User: The binder, a nanobody, covers a surface of helix, strand and loop on a YubB ferredoxin-like domain-containing protein from the Terrabacteria group.

Target: MGYYVRIEETASNFKIKKENFERGYEIVCDLNRHDYLKHGGKFGGDPTPKPADSKSCAGNPDVWFSWMPWNYDELCGNLVEVLEMVGFGVEFDDAGNISGLSYDDKTGCEETFLNALKPVIEEGSYLTWAGEEGGEWGMVF

Starting binder: EVQLVESGGGVVQPGGSLRLSCVASRISIKFRDVAWYRQTPGNQRDWLATIDFYGNTDYADSVKGRFTVSRDNAKNTVYLQMNSLRPEDTALYYCRDERSGYWGQGTLVTVSS

Here is the predicted structure of the unmutated complex.
């Protein structure tokens, strides 16, 4: 059903500065407008209307990023919560910056969210990934 | 790597109580469906209780009213409060993250007079 991937943390170096958390949160919330990037949900037919009291920017509650609620942008209050809901473990340095990510889960939307966050990820950051069948690959920021 | 570590098992007399803990590392438990199971030798693991992402709880009929599952997000921990324990509750108790399918190592509960 799902293919497992993980971050090889000793072969990775990642940082998002604390002063950029608000901007990062705005980026990942705005990402929810883009249904064409979503692969989960029920395709076809007339969309279910959004609840009248929803504050989500999602256009269609019937589609979602893999493993995410369709309205994650109204369920999470900050960048760290969005990252945790995607499946990341988040590590902090003494200054409160994000200084590392862990992941060991079924693959889903992790790359989509990380790609969206490039403007707030410190230049030169990289994550090394491994698949359950032994493949390795990298993301560079 | 993701780890779930159960603790709080022990020996207790019938009618007694125990609280089990499931501490997670490398994932945030607050956005996960976490379930408790138990196993006796030679048998499948039996589902007992689940706390879902929204905080809703559900219980197997055999433990309903005696067991309560809860979550402390600040400690990244899920609990199973077990009251009115019976000898048939003797088992190895496991927690599981239902999204990833990863299990803890288990904590032993023995109920005997």
């Amino acid at each position: 059903m799902g293919y497992y991937v993980r971050i090889e943390e000793t072969a990775s170096n990642f940082k998002i500065k604390k002063e950029n958390f608000e901007r990062g949160y705005e980026i990942v919330c705005d990402l929810n407008r883009h249904d064409y990037l979503k692969h989960g949900g029920k395709f076809g037919g007339d969309p279910t209307p959004k609840p009248a009291d929803s504050k989500s920017c999602a256009g269609n509650p019937d589609v979602w990023f893999s493993w995410m609620p369709w309205n994650y942008d109204e369920l999470c209050g900050n960048l760290v919560e969005v990252l945790e809901m995607v499946g990341f473990g988040v590590e902090f340095d003494d200054a409160g910056n994000i200084s590392g990510l862990s992941y060991d889960d079924k693959t889903g939307c992790e790359e989509t969210f990380l790609n969206a966050l490039k403007p707030v990820i410190e230049e030169g950051s990289y994550l090394t990934w491994a698949g359950e069948e032994g493949g390795e690959w990298g993301m560079v920021f | 790597e993701v780890q779930l570590v159960e603790s709080g098992g022990g020996v207790v007399q019938p009618g007694g109580s125990l609280r089990l803990s499931c501490v997670a590392s490398r994932i945030s438990i607050k956005f996960r469906d976490v379930a408790w199971y138990r196993q006796t030798p030679g048998n499948q693991r039996d589902w007992l209780a689940t706390i879902d992402f929204y905080g809703n709880t559900d219980y197997a009929d055999s433990v309903k009213g005696r067991f309560t599952v809860s979550r402390d997000n600040a400690k990244n921990t899920v609990y199973l409060q077990m009251n009115s324990l019976r000898p048939e509750d003797t088992a190895l108790y496991y927690c599981r993250d239902e999204r990833s399918g990863y299990w803890g190592q288990g904590t032993l509960v023995t109920v005997s007079s």

What is that surface like?

Advisor: It mixes acidic residues, including E9, E81, D104 and D105, with hydrophobic ones such as W67, P69, L75 and M85. Numbering runs sequentially along each chain, without an antibody scheme. All structures and binding effects here come from computer prediction, not laboratory measurement.

User: Binder Y102, in CDR3, rests against target Y4 and D104 and hydrogen-bonds to D104. How does Y102E change binding?

Advisor: It is predicted to erode binding. Glutamate hydrogen-bonds to Y4 but loses the ring's contacts, and its charge probably sits poorly near D104. The starting design remains the incumbent.

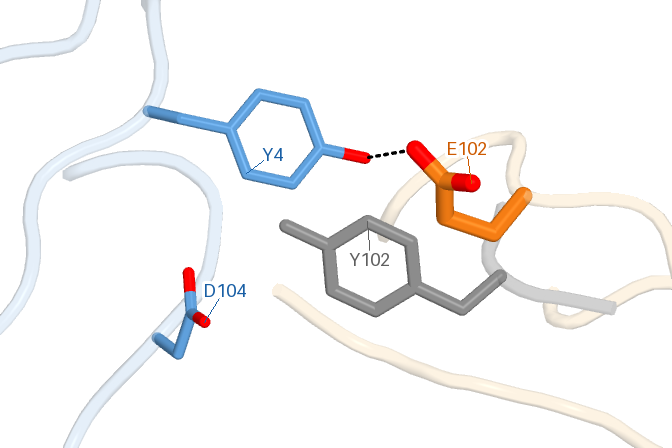
Y102E beside target Y4 and D104, with the old side chain gray, the new one orange and target residues blue. The close-ups each come from a single predicted structure, whose polar contacts are dashed; only those that persist from model to model count as bonds in the text.

User: Binder R32, in CDR1, forms a salt bridge with target D105. Does R32Q make the association less stable?

Advisor: Yes, far less stable in the prediction, with no reliable binding arrangement. Neutral glutamine cannot form that bridge, which suggests the charge matters. R32 stays.

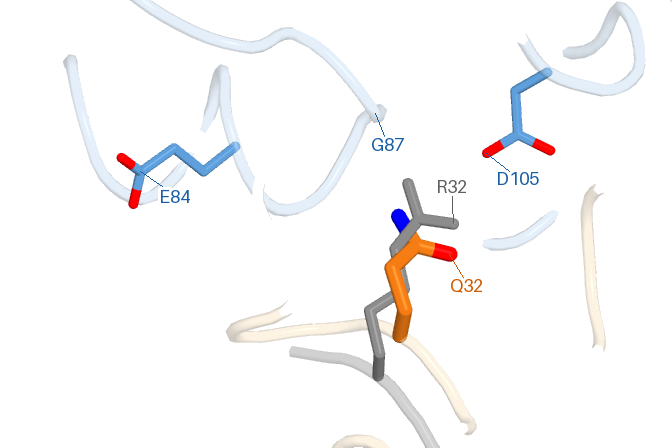
R32Q with target E84, G87 and D105.

User: Next is F31Y/R99Y/Y102V. Binder F31 lies against target E81, E84 and M85, and Y102 against Y4 and D104. Binder R99, in CDR3, touches W67, pairs with D105 and hydrogen-bonds to the backbone at M85, V86 and K106. Does this candidate favour or disfavour binding?

Advisor: It strongly disfavours predicted binding and is dropped. No dependable complex emerges. Losing arginine's network is a plausible cause, but the swaps cannot be judged separately here.

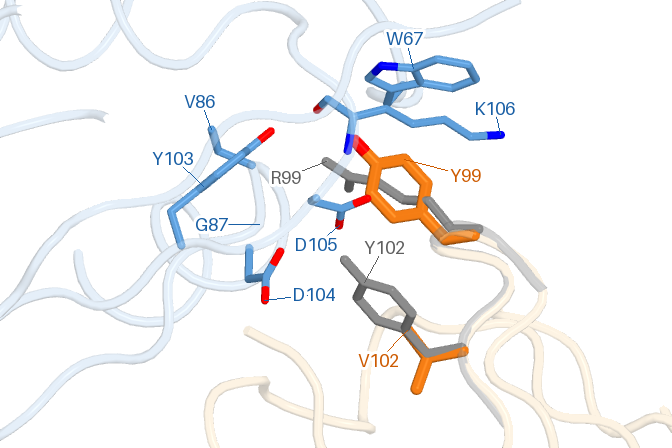
R99Y and Y102V overlaid on the incumbent's pose, near target W67, Y103, D104 and D105.

User: In CDR2, binder F53 contacts target P69, L75 and M85, while Y54 only grazes P69. In CDR3, the backbone of S100 hydrogen-bonds to target Y4. True or false: F53L/Y54F/S100N strengthens binding.

Advisor: True, predicted binding improves, and this becomes the incumbent. L53 keeps only P69, F54 settles against L75, and N100 retains the Y4 bond while adding one to D104's backbone. Better hydrophobic fit or extra hydrogen bonding could be responsible, but no single swap can take the credit.

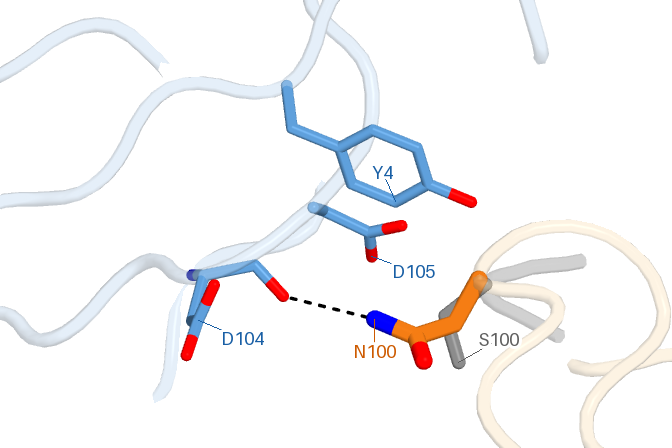
S100N with target Y4, D104 and D105.

User: Binder F31, in CDR1, now touches target C76, E81, E84 and M85. What does F31W do to binding?

Advisor: It boosts modelled binding and is carried forward. Tryptophan meets the same residues, so its larger ring probably covers this mostly helical patch more fully.

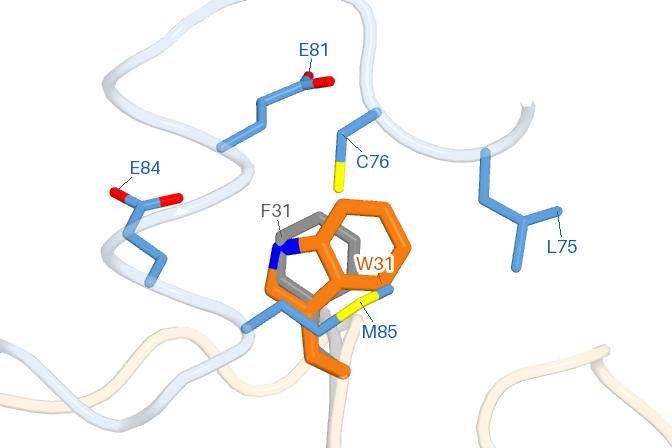
F31W among target L75, C76, E81, E84 and M85.

User: Binder R26, in CDR1, makes a salt bridge with target E9. Does R26K destabilise the association?

Advisor: No, computed stability is about the same. Lysine preserves the bridge, so either positive side chain seems to serve. The incumbent keeps R26.

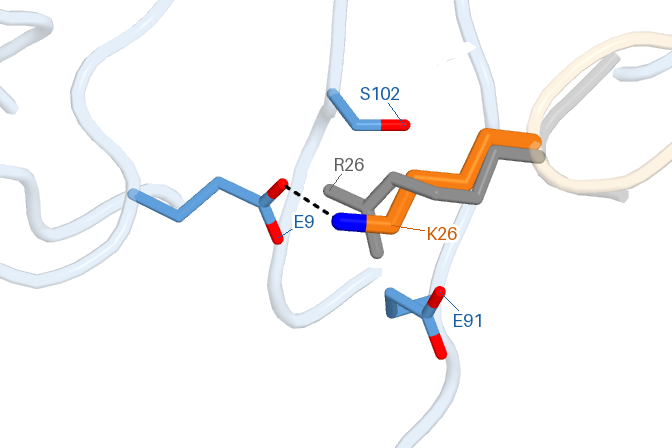
R26K with target E9, E91 and S102.

User: Binder R26 pairs with target E9, and R32 and R99 with D105. R99 also contacts W67 and hydrogen-bonds to Y103 and the backbone at V86 and K106. Is R26D/R32S/R99P favourable or unfavourable?

Advisor: The prediction is strongly unfavourable, with no convincing docked structure, so the incumbent stands. Stripping positive charges from an acidic interface is the likely problem, though each swap's share is unknown.

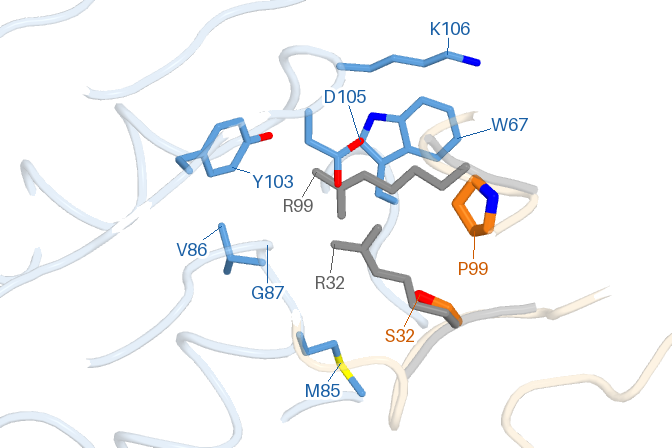
R99P and R32S overlaid on the incumbent's pose, near target W67, V86, Y103 and D105.

User: In the incumbent, binder N100 hydrogen-bonds to target D105 and, through its backbone, to Y4. True or false: N100T tightens binding.

Advisor: False; predicted binding gets weaker, and N100 stays. Threonine keeps the Y4 bond and touches D105 without hydrogen-bonding to it. That need not be the cause, since branching next to the backbone may simply fit this loop poorly.

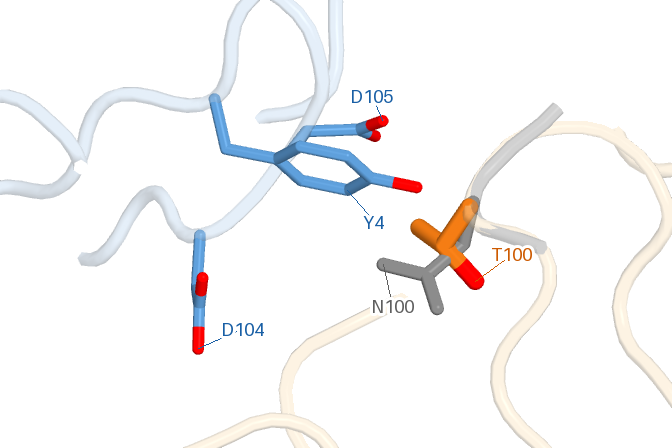
N100T with target Y4, D104 and D105.

User: How does R99N affect binding, given that arginine's links to target W67, V86, Y103, D105 and K106?

Advisor: It sharply erodes predicted binding and is set aside. The binder's placement becomes uncertain. Asparagine can hydrogen-bond, but probably lacks the reach and charge this site needs.

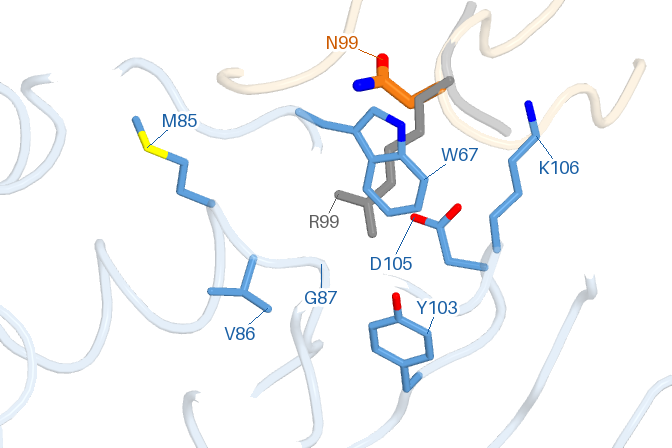
R99N with target W67, V86, Y103, D105 and K106.

User: R99Y alone puts an aromatic ring where arginine lies against target W67 and pairs with D105. Does the association become less stable?

Advisor: Yes, much less stable as modelled, without a trustworthy pose. A ring might suit W67, but it cannot supply the salt bridge. This swap is damaging even without F31Y and Y102V, and the incumbent holds.

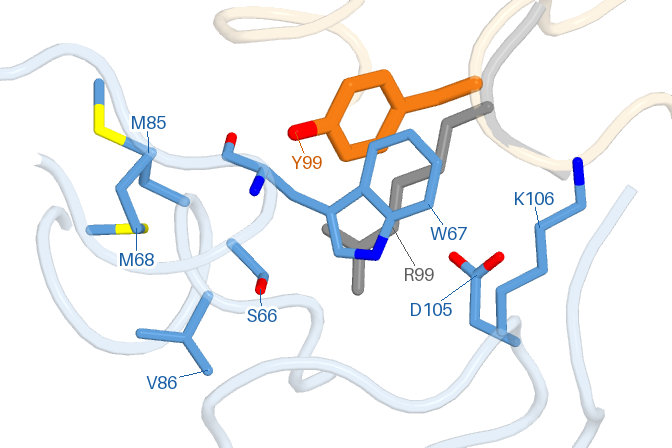
R99Y overlaid on the incumbent's pose, near target W67, M85, V86 and D105.

User: R99D reverses the charge of the residue that bridges to target D105 and bonds to V86's backbone. Does that favour or disfavour binding?

Advisor: It heavily disfavours computed binding and is discarded. No clear binding mode appears. Aspartate would likely repel D105, and it has no hydrogen to donate to a backbone carbonyl.

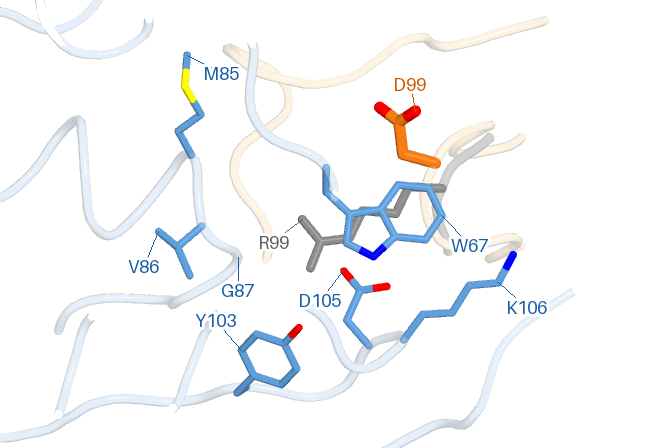
R99D overlaid on the incumbent's pose, near target W67, V86, Y103 and D105.

User: N100D keeps the shape of the asparagine that hydrogen-bonds to target Y4 and D105. True or false: it strengthens binding.

Advisor: False; predicted binding gets far weaker, and the complex is no longer well defined. With size nearly unchanged, the likely cause is a negative charge beside target D104 and D105. The incumbent is unchanged.

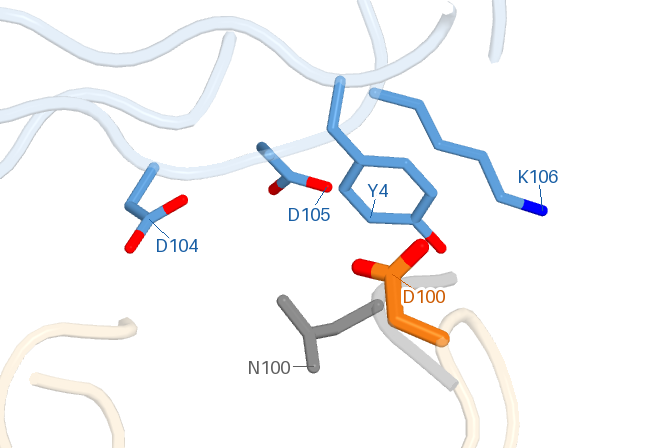
N100D with target Y4, D104, D105 and K106.

User: Binder Y102 now leans only on target Y4. What does Y102R do to binding?

Advisor: It boosts predicted binding, making this the incumbent. Arginine keeps the Y4 contact and adds a salt bridge to target D104. Together with the glutamate result, this suggests the position responds to charge.

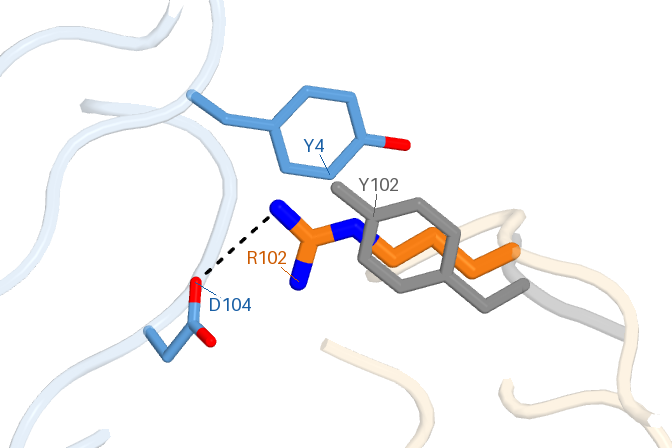
Y102R with target Y4 and D104.

User: Binder N100 now hydrogen-bonds to target Y4, D105 and the backbone of D104. Does N100L make the association less stable?

Advisor: No, modelled stability is about the same, and N100 is retained. Leucine keeps the backbone bond to Y4 and rests against D105, while binder V2 gains a backbone hydrogen bond to target D104. Asparagine's side-chain bonds therefore look dispensable. The contacts do not explain why leucine is tolerated when threonine, in an earlier incumbent, is not.

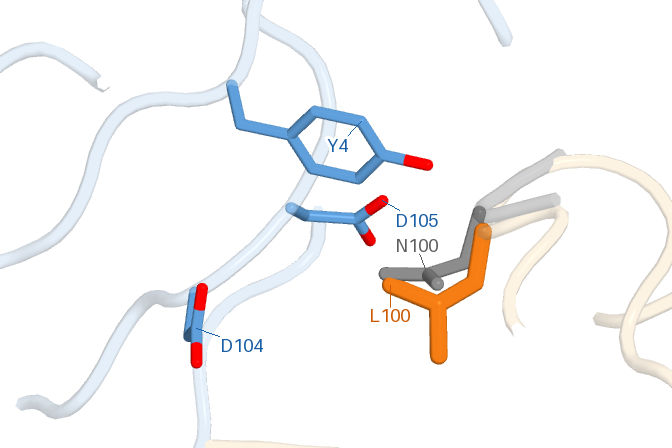
N100L with target Y4, D104 and D105.

User: R99W places a large ring where arginine meets target W67, V86, Y103, D105 and K106. Is binding favoured or disfavoured?

Advisor: It is strongly disfavoured in the prediction, so R99 stays. Tryptophan still touches W67 and keeps the backbone bond to K106, but the D105 bridge and the bonds to V86 and Y103 disappear. Bulk apparently cannot replace that polar network.

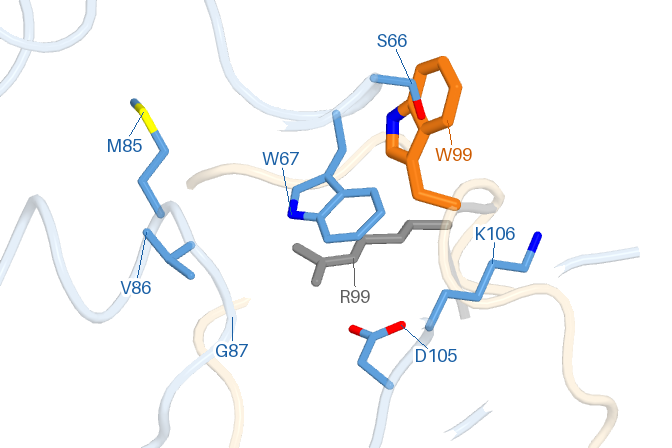
R99W with target W67, V86, D105 and K106.

User: Binder R26 pairs with target E9, R99 with D105 amid its other contacts, and R102 with D104 while touching Y4. True or false: R26G/R99H/R102Y strengthens binding.

Advisor: False; predicted binding is far weaker, with no credible placement, and the candidate is dropped. Histidine is shorter than arginine and mostly neutral, and the other swaps also remove positive charge. Lost salt bridges probably explain the result, though the effects are not separated.

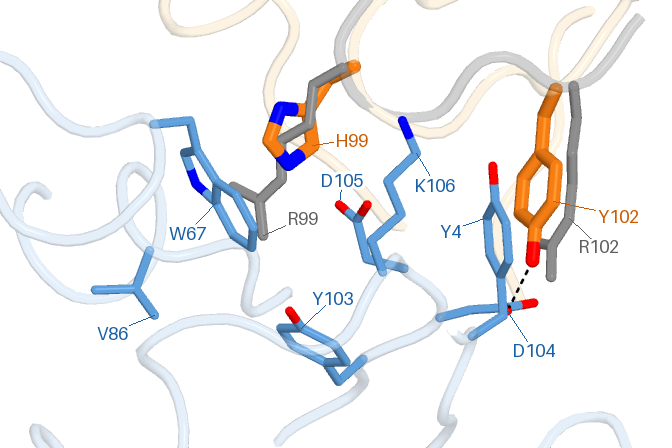
R99H and R102Y with target Y4, W67, D104 and D105.

User: Which design comes out best overall?

Advisor: The one carrying F31W/F53L/Y54F/S100N/Y102R, which has a confidently modelled interface and is predicted to bind far better than the start.

Final binder: EVQLVESGGGVVQPGGSLRLSCVASRISIKWRDVAWYRQTPGNQRDWLATIDLFGNTDYADSVKGRFTVSRDNAKNTVYLQMNSLRPEDTALYYCRDERNGRWGQGTLVTVSS

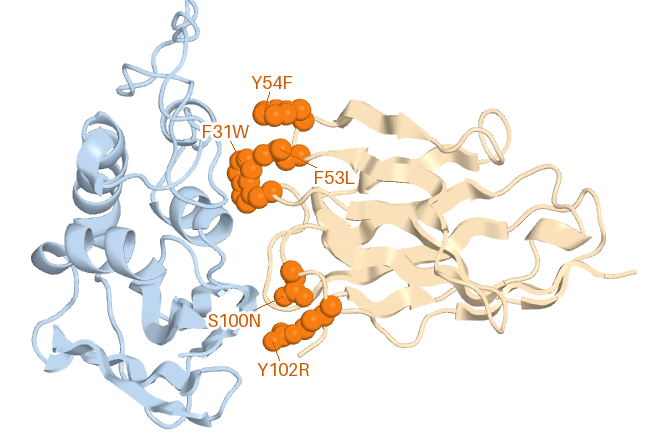
The whole final complex, with the target pale blue, the binder pale orange and side chains that differ from the start as orange spheres.

User: What does this target want from a binder?

Advisor: The predictions favour positive charges facing its acidic residues. Binder R99 and R32 look central, both pairing with target D105, and R99 also reaching W67 and nearby backbone. Arginine is favoured at binder position 102, opposite D104, while arginine or lysine serves at 26, opposite E9. Binder K30 pairs with E81 but is never varied.

They also favour tryptophan at binder position 31, against target C76, E81, E84 and M85. Binder L53 and F54 cover P69 and L75, though their benefit is seen only as a group with N100. Position 100 bonds to target Y4 through its backbone and accepts asparagine or leucine.

The predictions argue against replacing R99, neutralising R32, using threonine at 100, or putting acidic side chains at 99, 100 or 102, near the target's D104 and D105.